# Minibinder design against a Lachnospiraceae UPF0175 family protein

Target, a UPF0175 family protein from Lachnospiraceae (possibly one domain of it): MSSKNIDIKISEDLVPYLYILKGGETVSDKLTLSAVVGLFTTKVITLEKAAELTGKSIWDFIDILKVYGIPWGEYEEDDMDMDDVFLSKLGEIMDEKN

Starting minibinder: SQGERVLDAAESLRDVLRDAYQGRASGREIQRALDRVIEELRKAAPEQRPEATELIAERLELKGPPFVKHAEELRERLQ

A model of the two together, with the target as the first chain:
Amino acid sequence: MSSKNIDIKISEDLVPYLYILKGGETVSDKLTLSAVVGLFTTKVITLEKAAELTGKSIWDFIDILKVYGIPWGEYEEDDMDMDDVFLSKLGEIMDEKN
Amino acid sequence: SQGERVLDAAESLRDVLRDAYQGRASGREIQRALDRVIEELRKAAPEQRPEATELIAERLELKGPPFVKHAEELRERLQ
């Protein structure tokens, strides 16, 4: 997999802001995280690939998205309807015993 | 009633999962809501528990790959 790093040039002006960024330990980690989040939010990569590229579990990456306030899914009318059906069915199961 | 507590826990799980999609809930908050569901199901009648467990696990799986692990945990802890 990605066992190699490359050297790249970035604007020195980014460095203070990378230090402020929550998540990551080193400037290199913070830059990788920023790039991956950018690729994720622009739909170039999936949630699963983003987690892989940052070396995180899916839920560790979702926790980072939460820290940044970045939505990663949609809760639409169809999801609401399916949840209503689910809760209604659960209620029937739990009511059978009385 | 015990059934009402199970429903309340399941409703809380639904709300936390919705918030998670929106970037407003953490994995830890999801785990807490799942733990409450499990706690209430353990108190439910043994006859209700298998069907309720499977219904909840299937709903989690339908929400997508991130929640497959939670579905597996639910089934394991309520065997």
């Amino acid at each position: 997999m990605s066992s190699k790093n490359i050297d790249i040039k970035i604007s020195e002006d980014l460095v203070p802001y990378l230090y402020i960024l929550k998540g990551g330990e080193t400037v290199s980690d913070k830059l990788t995280l920023s790039a991956v989040v950018g690729l994720f939010t622009t739909k170039v990569i999936t949630l699963e690939k983003a987690a892989e590229l940052t070396g995180k579990s899916i839920w560790d990456f979702i926790d980072i998205l939460k820290v940044y306030g970045i939505p990663w899914g949609e809760y639409e009318e169809d999801d609401m309807d399916m949840d209503d059906v689910f809760l209604s069915k659960l209620g029937e199961i739990m009511d059978e015993k009385n | 009633s015990q059934g009402e507590r199970v429903l309340d826990a399941a409703e809380s799980l639904r709300d936390v999962l919705r918030d998670a999609y929106q970037g407003r809930a953490s994995g830890r908050e999801i785990q807490r809501a799942l733990d409450r569901v499990i706690e209430e199901l353990r108190k439910a009648a043994p006859e209700q528990r298998p069907e309720a467990t499977e219904l909840i696990a299937e709903r989690l799986e339908l929400k997508g790959p991130p929640f497959v692990k939670h579905a597996e945990e639910l089934r394991e802890r309520l065997q």

All structures and binding outcomes here were predicted by computation, and none was measured in an assay.

1. Binding-wise, the Glu11→Asn, Leu55→Phe, Lys63→Arg variant was predicted to be severely impaired relative to the starting design. Glu11 had rested on target Leu87, Lys63 had formed a salt bridge with target Asp83, and Leu55 had sat among target Phe86, Lys89, Leu90 and Ile93. A rigid ring may have crowded that last site, but the variant had no reliable placement to inspect.

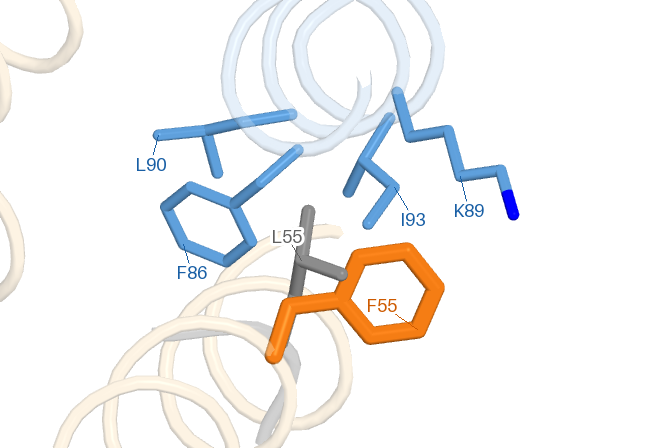
Leu55→Phe beside target Phe86, Lys89, Leu90 and Ile93, with the old side chain gray, the new one orange and target residues blue. Throughout, dashed lines are the polar contacts of just the one model drawn; the discussion ignores those that don't recur across predictions.

2. The predicted outcome for Ser26→Asn, Glu47→Gln and Pro66→Ser, against the incumbent (the best design so far), was a loss. The binding mode became uncertain. Ser26 and Glu47 had only grazed the target, whereas Pro66, in helix 4, had nestled against target Ile58, Trp59, Ile62 and Trp72. A small polar serine plausibly covered this hydrophobic patch poorly.

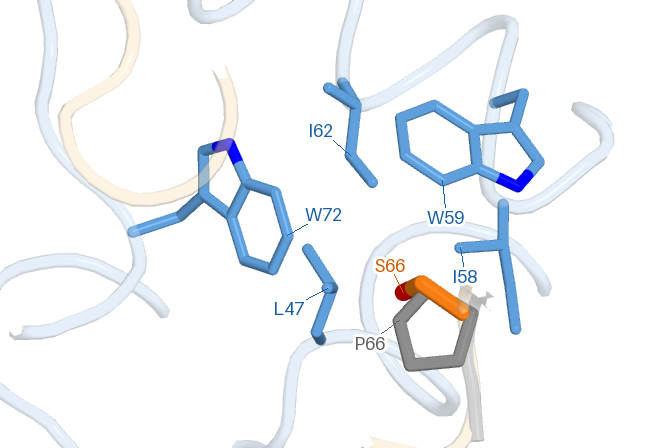
Pro66→Ser, overlaid on the earlier design's pose, with target Ile58, Trp59, Ile62 and Trp72.

3. Ala10→Ser with Ala20→Lys badly compromised predicted affinity, leaving no dependable model of the complex. In helix 1, Ala10 had touched target Phe86 and the Ala20 backbone had hydrogen-bonded to target Trp72. Either a hydroxyl beside the phenyl ring or a long charged chain at the close backbone approach could have been responsible.

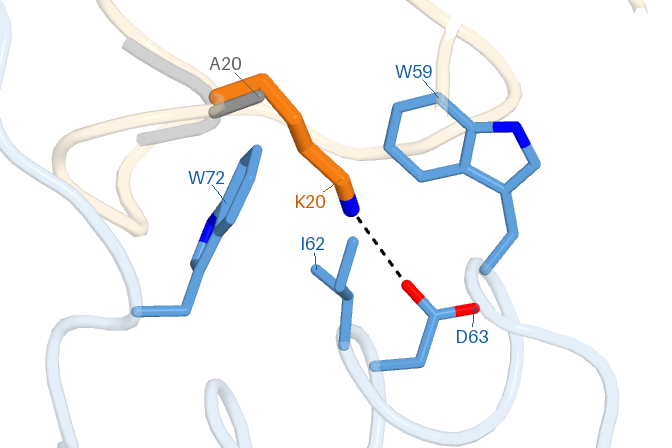
Ala20→Lys with target Trp59, Ile62, Asp63 and Trp72.

4. The Tyr21→His, Arg28→Pro variant was improved in predicted binding and became the incumbent. His21 kept the backbone hydrogen bonds and packing with target Trp72 and Gly73, but gave up tyrosine's contact with target Tyr75. Position 28 had no lasting target contact in either form, though proline may have steadied the start of helix 2. Nearby, Ser26 replaced Gly27 as a hydrogen-bond partner of target Asp63. Neither substitution could be credited alone.

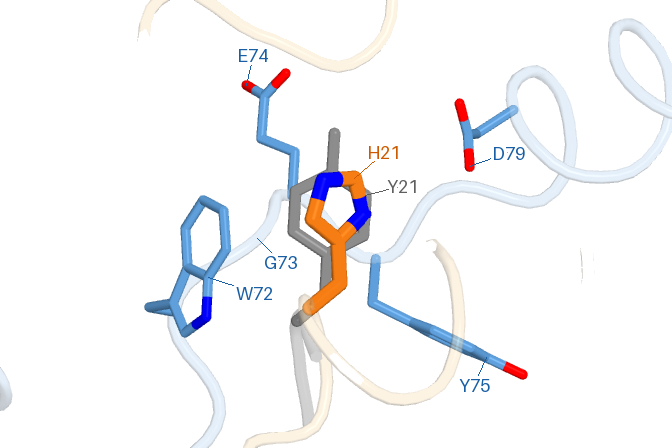
Tyr21→His beside the target stretch from Trp72 to Tyr75, and Asp79.

5. For Val6→Thr and Lys63→His, the computed result against the incumbent was a loss. Thr6 still met target Met94, though with a more polar side chain. Lys63 had been forming salt bridges with target Asp79 and Asp83; histidine made only a hydrogen bond to Asp83 and leaned on target Tyr75. A mostly neutral ring probably suited this acidic site less well.

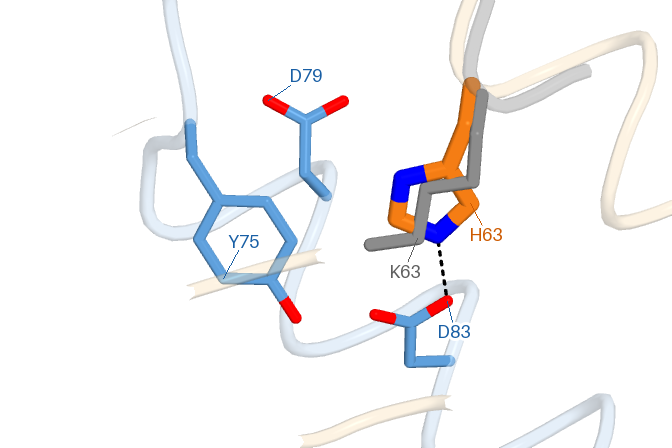
Lys63→His with target Tyr75, Asp79 and Asp83.

6. Ala25→Pro with Ala44→Leu sharply reduced modelled affinity, and the binder could not be placed with confidence. These loop alanines had only brushed target Lys66 and Met94, respectively, so the contacts did not explain the result. Distortion of the binder's own loops was one possibility.

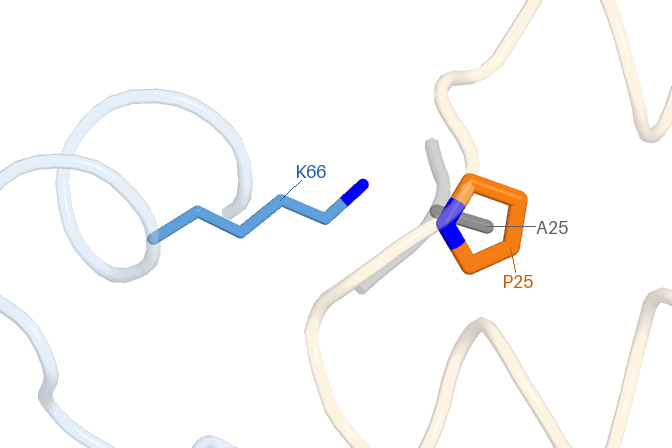
Ala25→Pro near target Lys66.

7. In predicted binding, the His21→Lys, Gln22→Leu, Arg59→Phe variant was improved, and it took over as incumbent. Lys21 preserved the backbone pairing with target Trp72 and Gly73, while Leu22 stayed peripheral, near target Pro71. In helix 3, Arg59 had formed salt bridges with target Asp79 and Asp83 and touched Met82 and Phe86. Phe59 gave up the charge pairs and lay against target Asp83 and Phe86. Aromatic packing may have outweighed them, especially as Lys63 still paired with target Asp83, but the three substitutions were not separated.

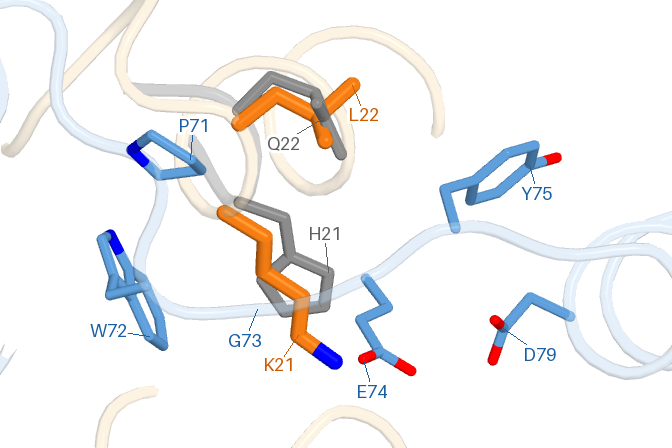
His21→Lys and Gln22→Leu along the target stretch from Pro71 to Tyr75, with Asp79.

8. The computed outcome for Pro66→Val and His70→Phe was a gain over the incumbent, and both were carried forward. Val66 kept the backbone hydrogen bond to target Trp59 and the packing on Trp59 and Trp72, while exchanging target Ile62 for Ile58. Phe70 met target Trp59 as histidine had, presumably offering the indole a more hydrophobic partner. Ser26 also gained a hydrogen bond to the backbone of target Asp63, as Gly27 lost its bond to that residue.

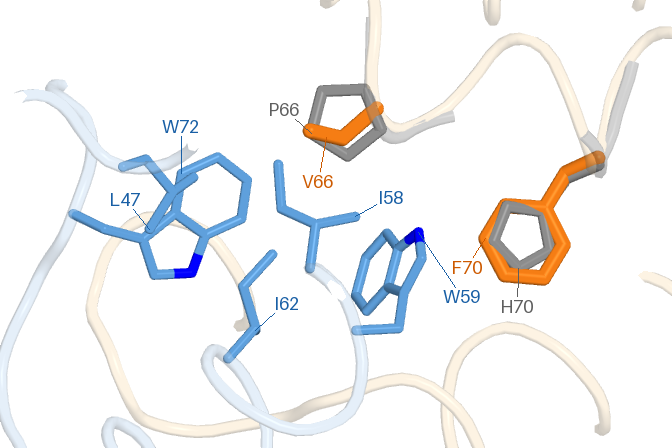
Pro66→Val and His70→Phe with target Ile58, Trp59, Ile62 and Trp72.

9. Lys21→Trp, Gly23→Trp and Ile56→Val together greatly weakened predicted affinity, and no trustworthy complex emerged. Lys21 had paired with target Trp72 and Gly73, Gly23 had skimmed the adjoining target surface, and Ile56 had contacted target Phe86 and Leu90. Position 21 had already accommodated rings, so replacing the small, flexible loop glycine with tryptophan seemed the likelier problem.

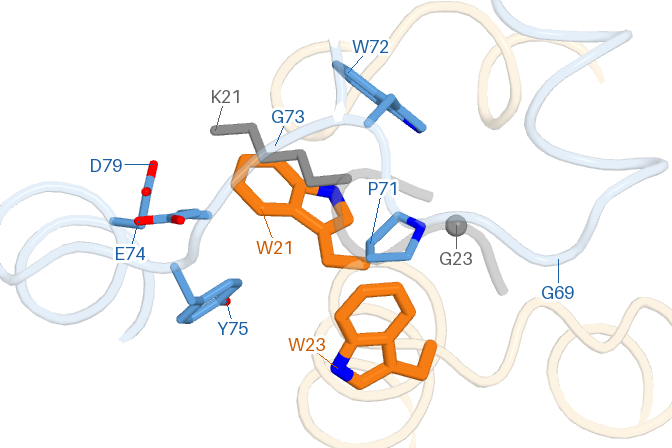
Lys21→Trp and Gly23→Trp near target Gly69, Pro71, Trp72, Gly73 and Tyr75.

10. The Ala20→Gln, Phe59→Leu variant was heavily impaired in the prediction, with its position on the target unresolved. Leucine removed the ring that had lain against target Asp83 and Phe86. As in step 3, a longer side chain at position 20 accompanied a large loss, suggesting little room where the backbone bonded to target Trp72.

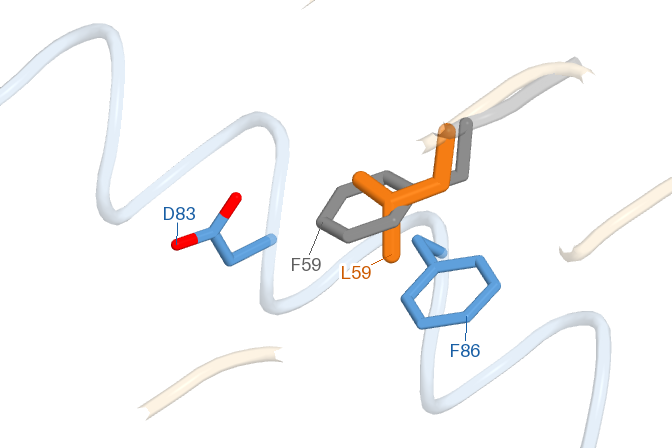
Phe59→Leu, overlaid on the earlier design's pose, with target Asp83 and Phe86.

11. With the incumbent as reference, Glu11→Gln and Phe67→Ala gave a large predicted loss. Gln11 retained the contact with target Leu87. Phe67 had packed against both target Trp59 and Trp72, whereas alanine made no sustained contact. The hydrogen bonds from Val66 to target Trp59 and from Ser26 to target Asp63 also disappeared, suggesting that the ring helped seat this whole region.

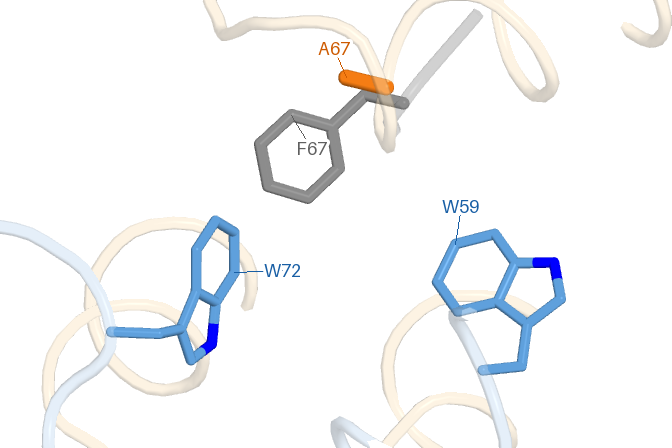
Phe67→Ala with target Trp59 and Trp72.

12. Leu7→Thr with Ser26→Ile severely compromised computed affinity. The shorter Thr7 still reached target Leu90 but no longer Gly91. Ile26 remained against target Asp63 and Lys66 but, lacking a hydroxyl, lost serine's hydrogen bonds to Asp63. The salt bridge from Glu29 to target Lys66 went too. Both substitutions probably mismatched their surroundings, one polar on a hydrophobic surface and the other the reverse.

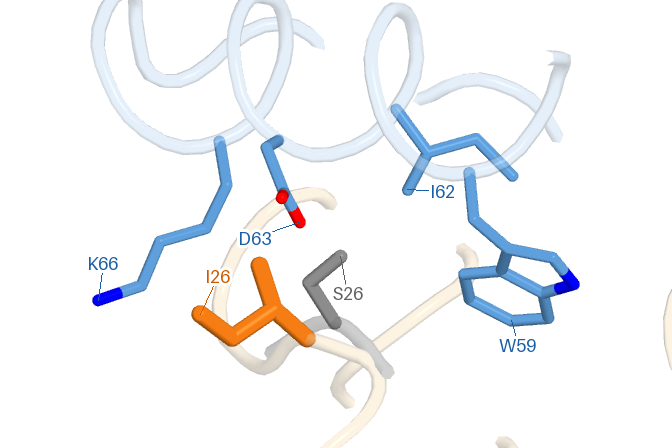
Ser26→Ile with target Trp59, Ile62, Asp63 and Lys66.

13. Predicted binding of the Arg18→His, Lys63→Arg, Phe70→Leu variant was greatly impaired. His18 still touched target Tyr75, and Leu70 still touched target Trp59. Arg63 kept the salt bridge with target Asp83 and added hydrogen bonds to target Tyr75 and the Asp79 backbone. These extra bonds were not enough; losing the ring at position 70, or the contacts between Ser26 and target Asp63, may have mattered more.

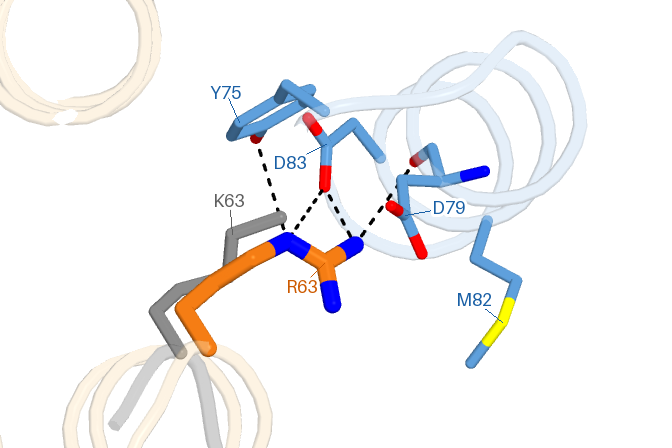
Lys63→Arg with target Tyr75, Asp79, Met82 and Asp83.

14. The modelled outcome for Gln48→Asn and Leu62→Ile was a wash, and the incumbent stayed. The shorter Asn48 lost glutamine's hydrogen bonds to the backbone of target Ile93 and Met94, but rested on target Met94 and Lys97. Ile62 made fuller contact with target Met82 than leucine had. Either those bonds mattered little or the new packing offset them.

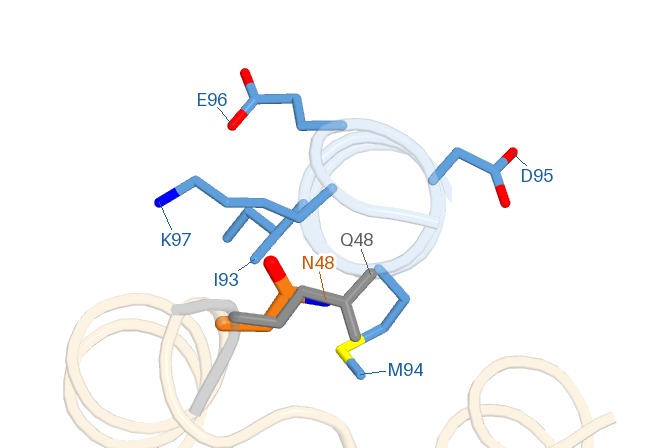
Gln48→Asn beside the target stretch from Ile93 to Lys97.

15. Phe59→Arg with Val66→Pro, both returns to starting residues, cut predicted affinity steeply. Arg59 regained a salt bridge with target Asp83 and touched Met82 and Phe86, while Pro66 kept the same target partners as valine. Lys21 even added a salt bridge with target Asp79. However, Ala10 left target Phe86 and Ser26 lost its bond to the target Asp63 backbone. The added charge pairs apparently could not replace nonpolar fit.

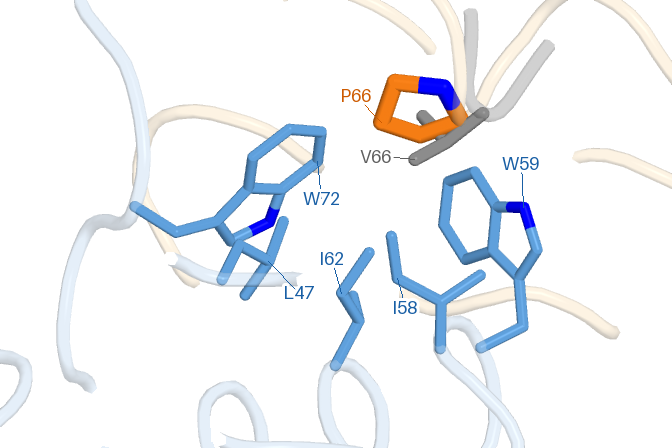
Val66→Pro with target Leu47, Ile58, Trp59, Ile62 and Trp72.

16. The Leu22→Gln, Val66→Pro variant was impaired in computed binding. Position 22 stayed marginal, near target Pro71. Pro66 contacted target Ile62 instead of Ile58, and Ser26 again lost its bond to the target Asp63 backbone. The two losses with proline were consistent with a preference for valine, and the larger one in step 15 suggested that Phe59 also contributed.

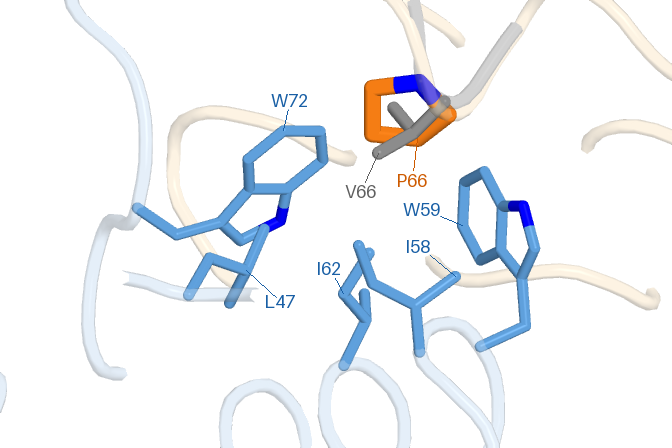
Val66→Pro among target Ile58, Trp59, Ile62 and Trp72.

17. For Leu55→Met and Ile56→Thr, the predicted result was about even with the incumbent, which was retained. Both residues lost contact with target Leu90 but kept Phe86, and Met55 still reached target Lys89 and Ile93. Val6 picked up target Leu90, perhaps compensating. This tolerance of a smaller residue at position 56 argued against Ile56→Val as the main cause in step 9.

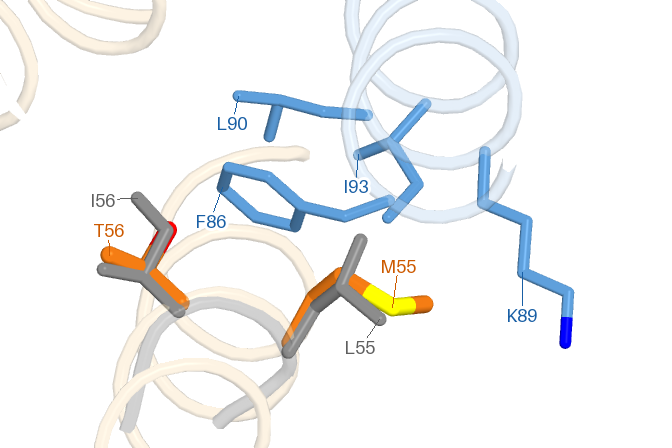
Leu55→Met and Ile56→Thr with target Phe86, Lys89, Leu90 and Ile93.

18. Ile30→Asp with Ala52→Asn strongly compromised predicted affinity and left the binding mode undefined. Ile30 had packed on target Trp59, and Ala52 had lain just within reach of target Leu90, Ile93 and Met94. Each substitution put a polar group by a hydrophobic surface, where shedding water would likely be costly.

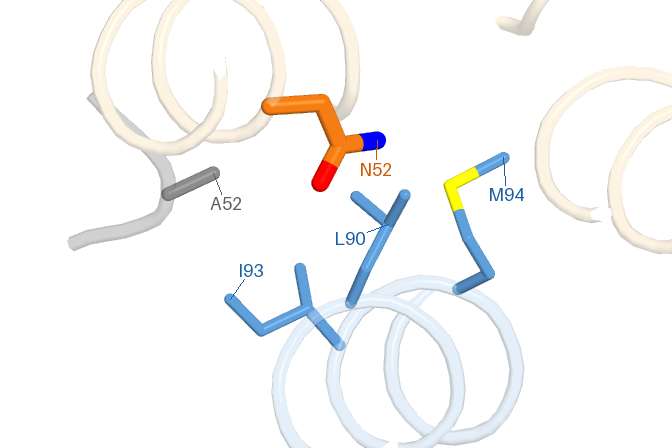
Ala52→Asn with target Leu90, Ile93 and Met94.

19. Binding-wise, the Leu22→Val, Phe59→Trp variant was predicted to be much impaired. Val22 remained at the fringe, near target Pro71 and Gly73. Trp59 of the binder kept phenylalanine's partners, reached target Met82 and hydrogen-bonded to target Asp83, while Ser26 lost its bond to the target Asp63 backbone. The larger ring may have shifted the binder, but the contacts did not account for so large a loss.

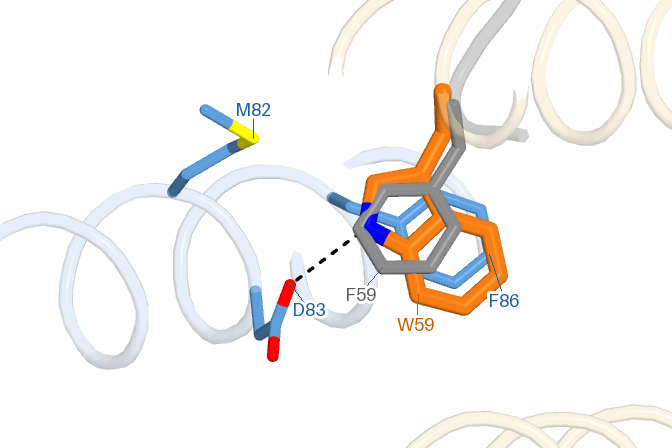
Phe59→Trp with target Met82, Asp83 and Phe86.

The best design overall came from step 8 and was predicted to bind far better than the start, with a confidently modelled interface. It carried Tyr21→Lys, Gln22→Leu, Arg28→Pro, Arg59→Phe, Pro66→Val and His70→Phe.

Final sequence: SQGERVLDAAESLRDVLRDAKLGRASGPEIQRALDRVIEELRKAAPEQRPEATELIAEFLELKGPVFVKFAEELRERLQ

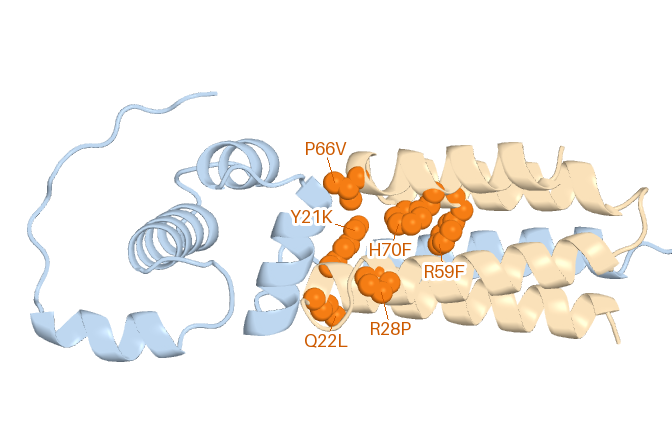
The final complex, with the target pale blue, the binder pale orange and side chains that differ from the start as orange spheres.

The predictions favored covering two hydrophobic surfaces, although no substitution was tested alone. Around target Trp59 and Trp72, they favored nonpolar Ile30 and Val66 and aromatic rings at binder positions 67 and 70. Along the target helix from Phe86 to Met94, they favored Val6, Leu7, a small Ala10, an aliphatic residue at 55 and phenylalanine at 59, with some latitude at 48 and 56.

The favored polar contacts were Ser26 with target Asp63, Lys63 with target Asp83, and the backbone of binder residues 20 and 21 with target Trp72 and Gly73. Position 21 kept that pairing as tyrosine, histidine or lysine. The predictions disfavored variants with bulk at binder positions 20 and 23, polar groups at 30, 52 or 66, or the ring removed from 67. Extra hydrogen bonds or salt bridges did not by themselves signal better predicted binding.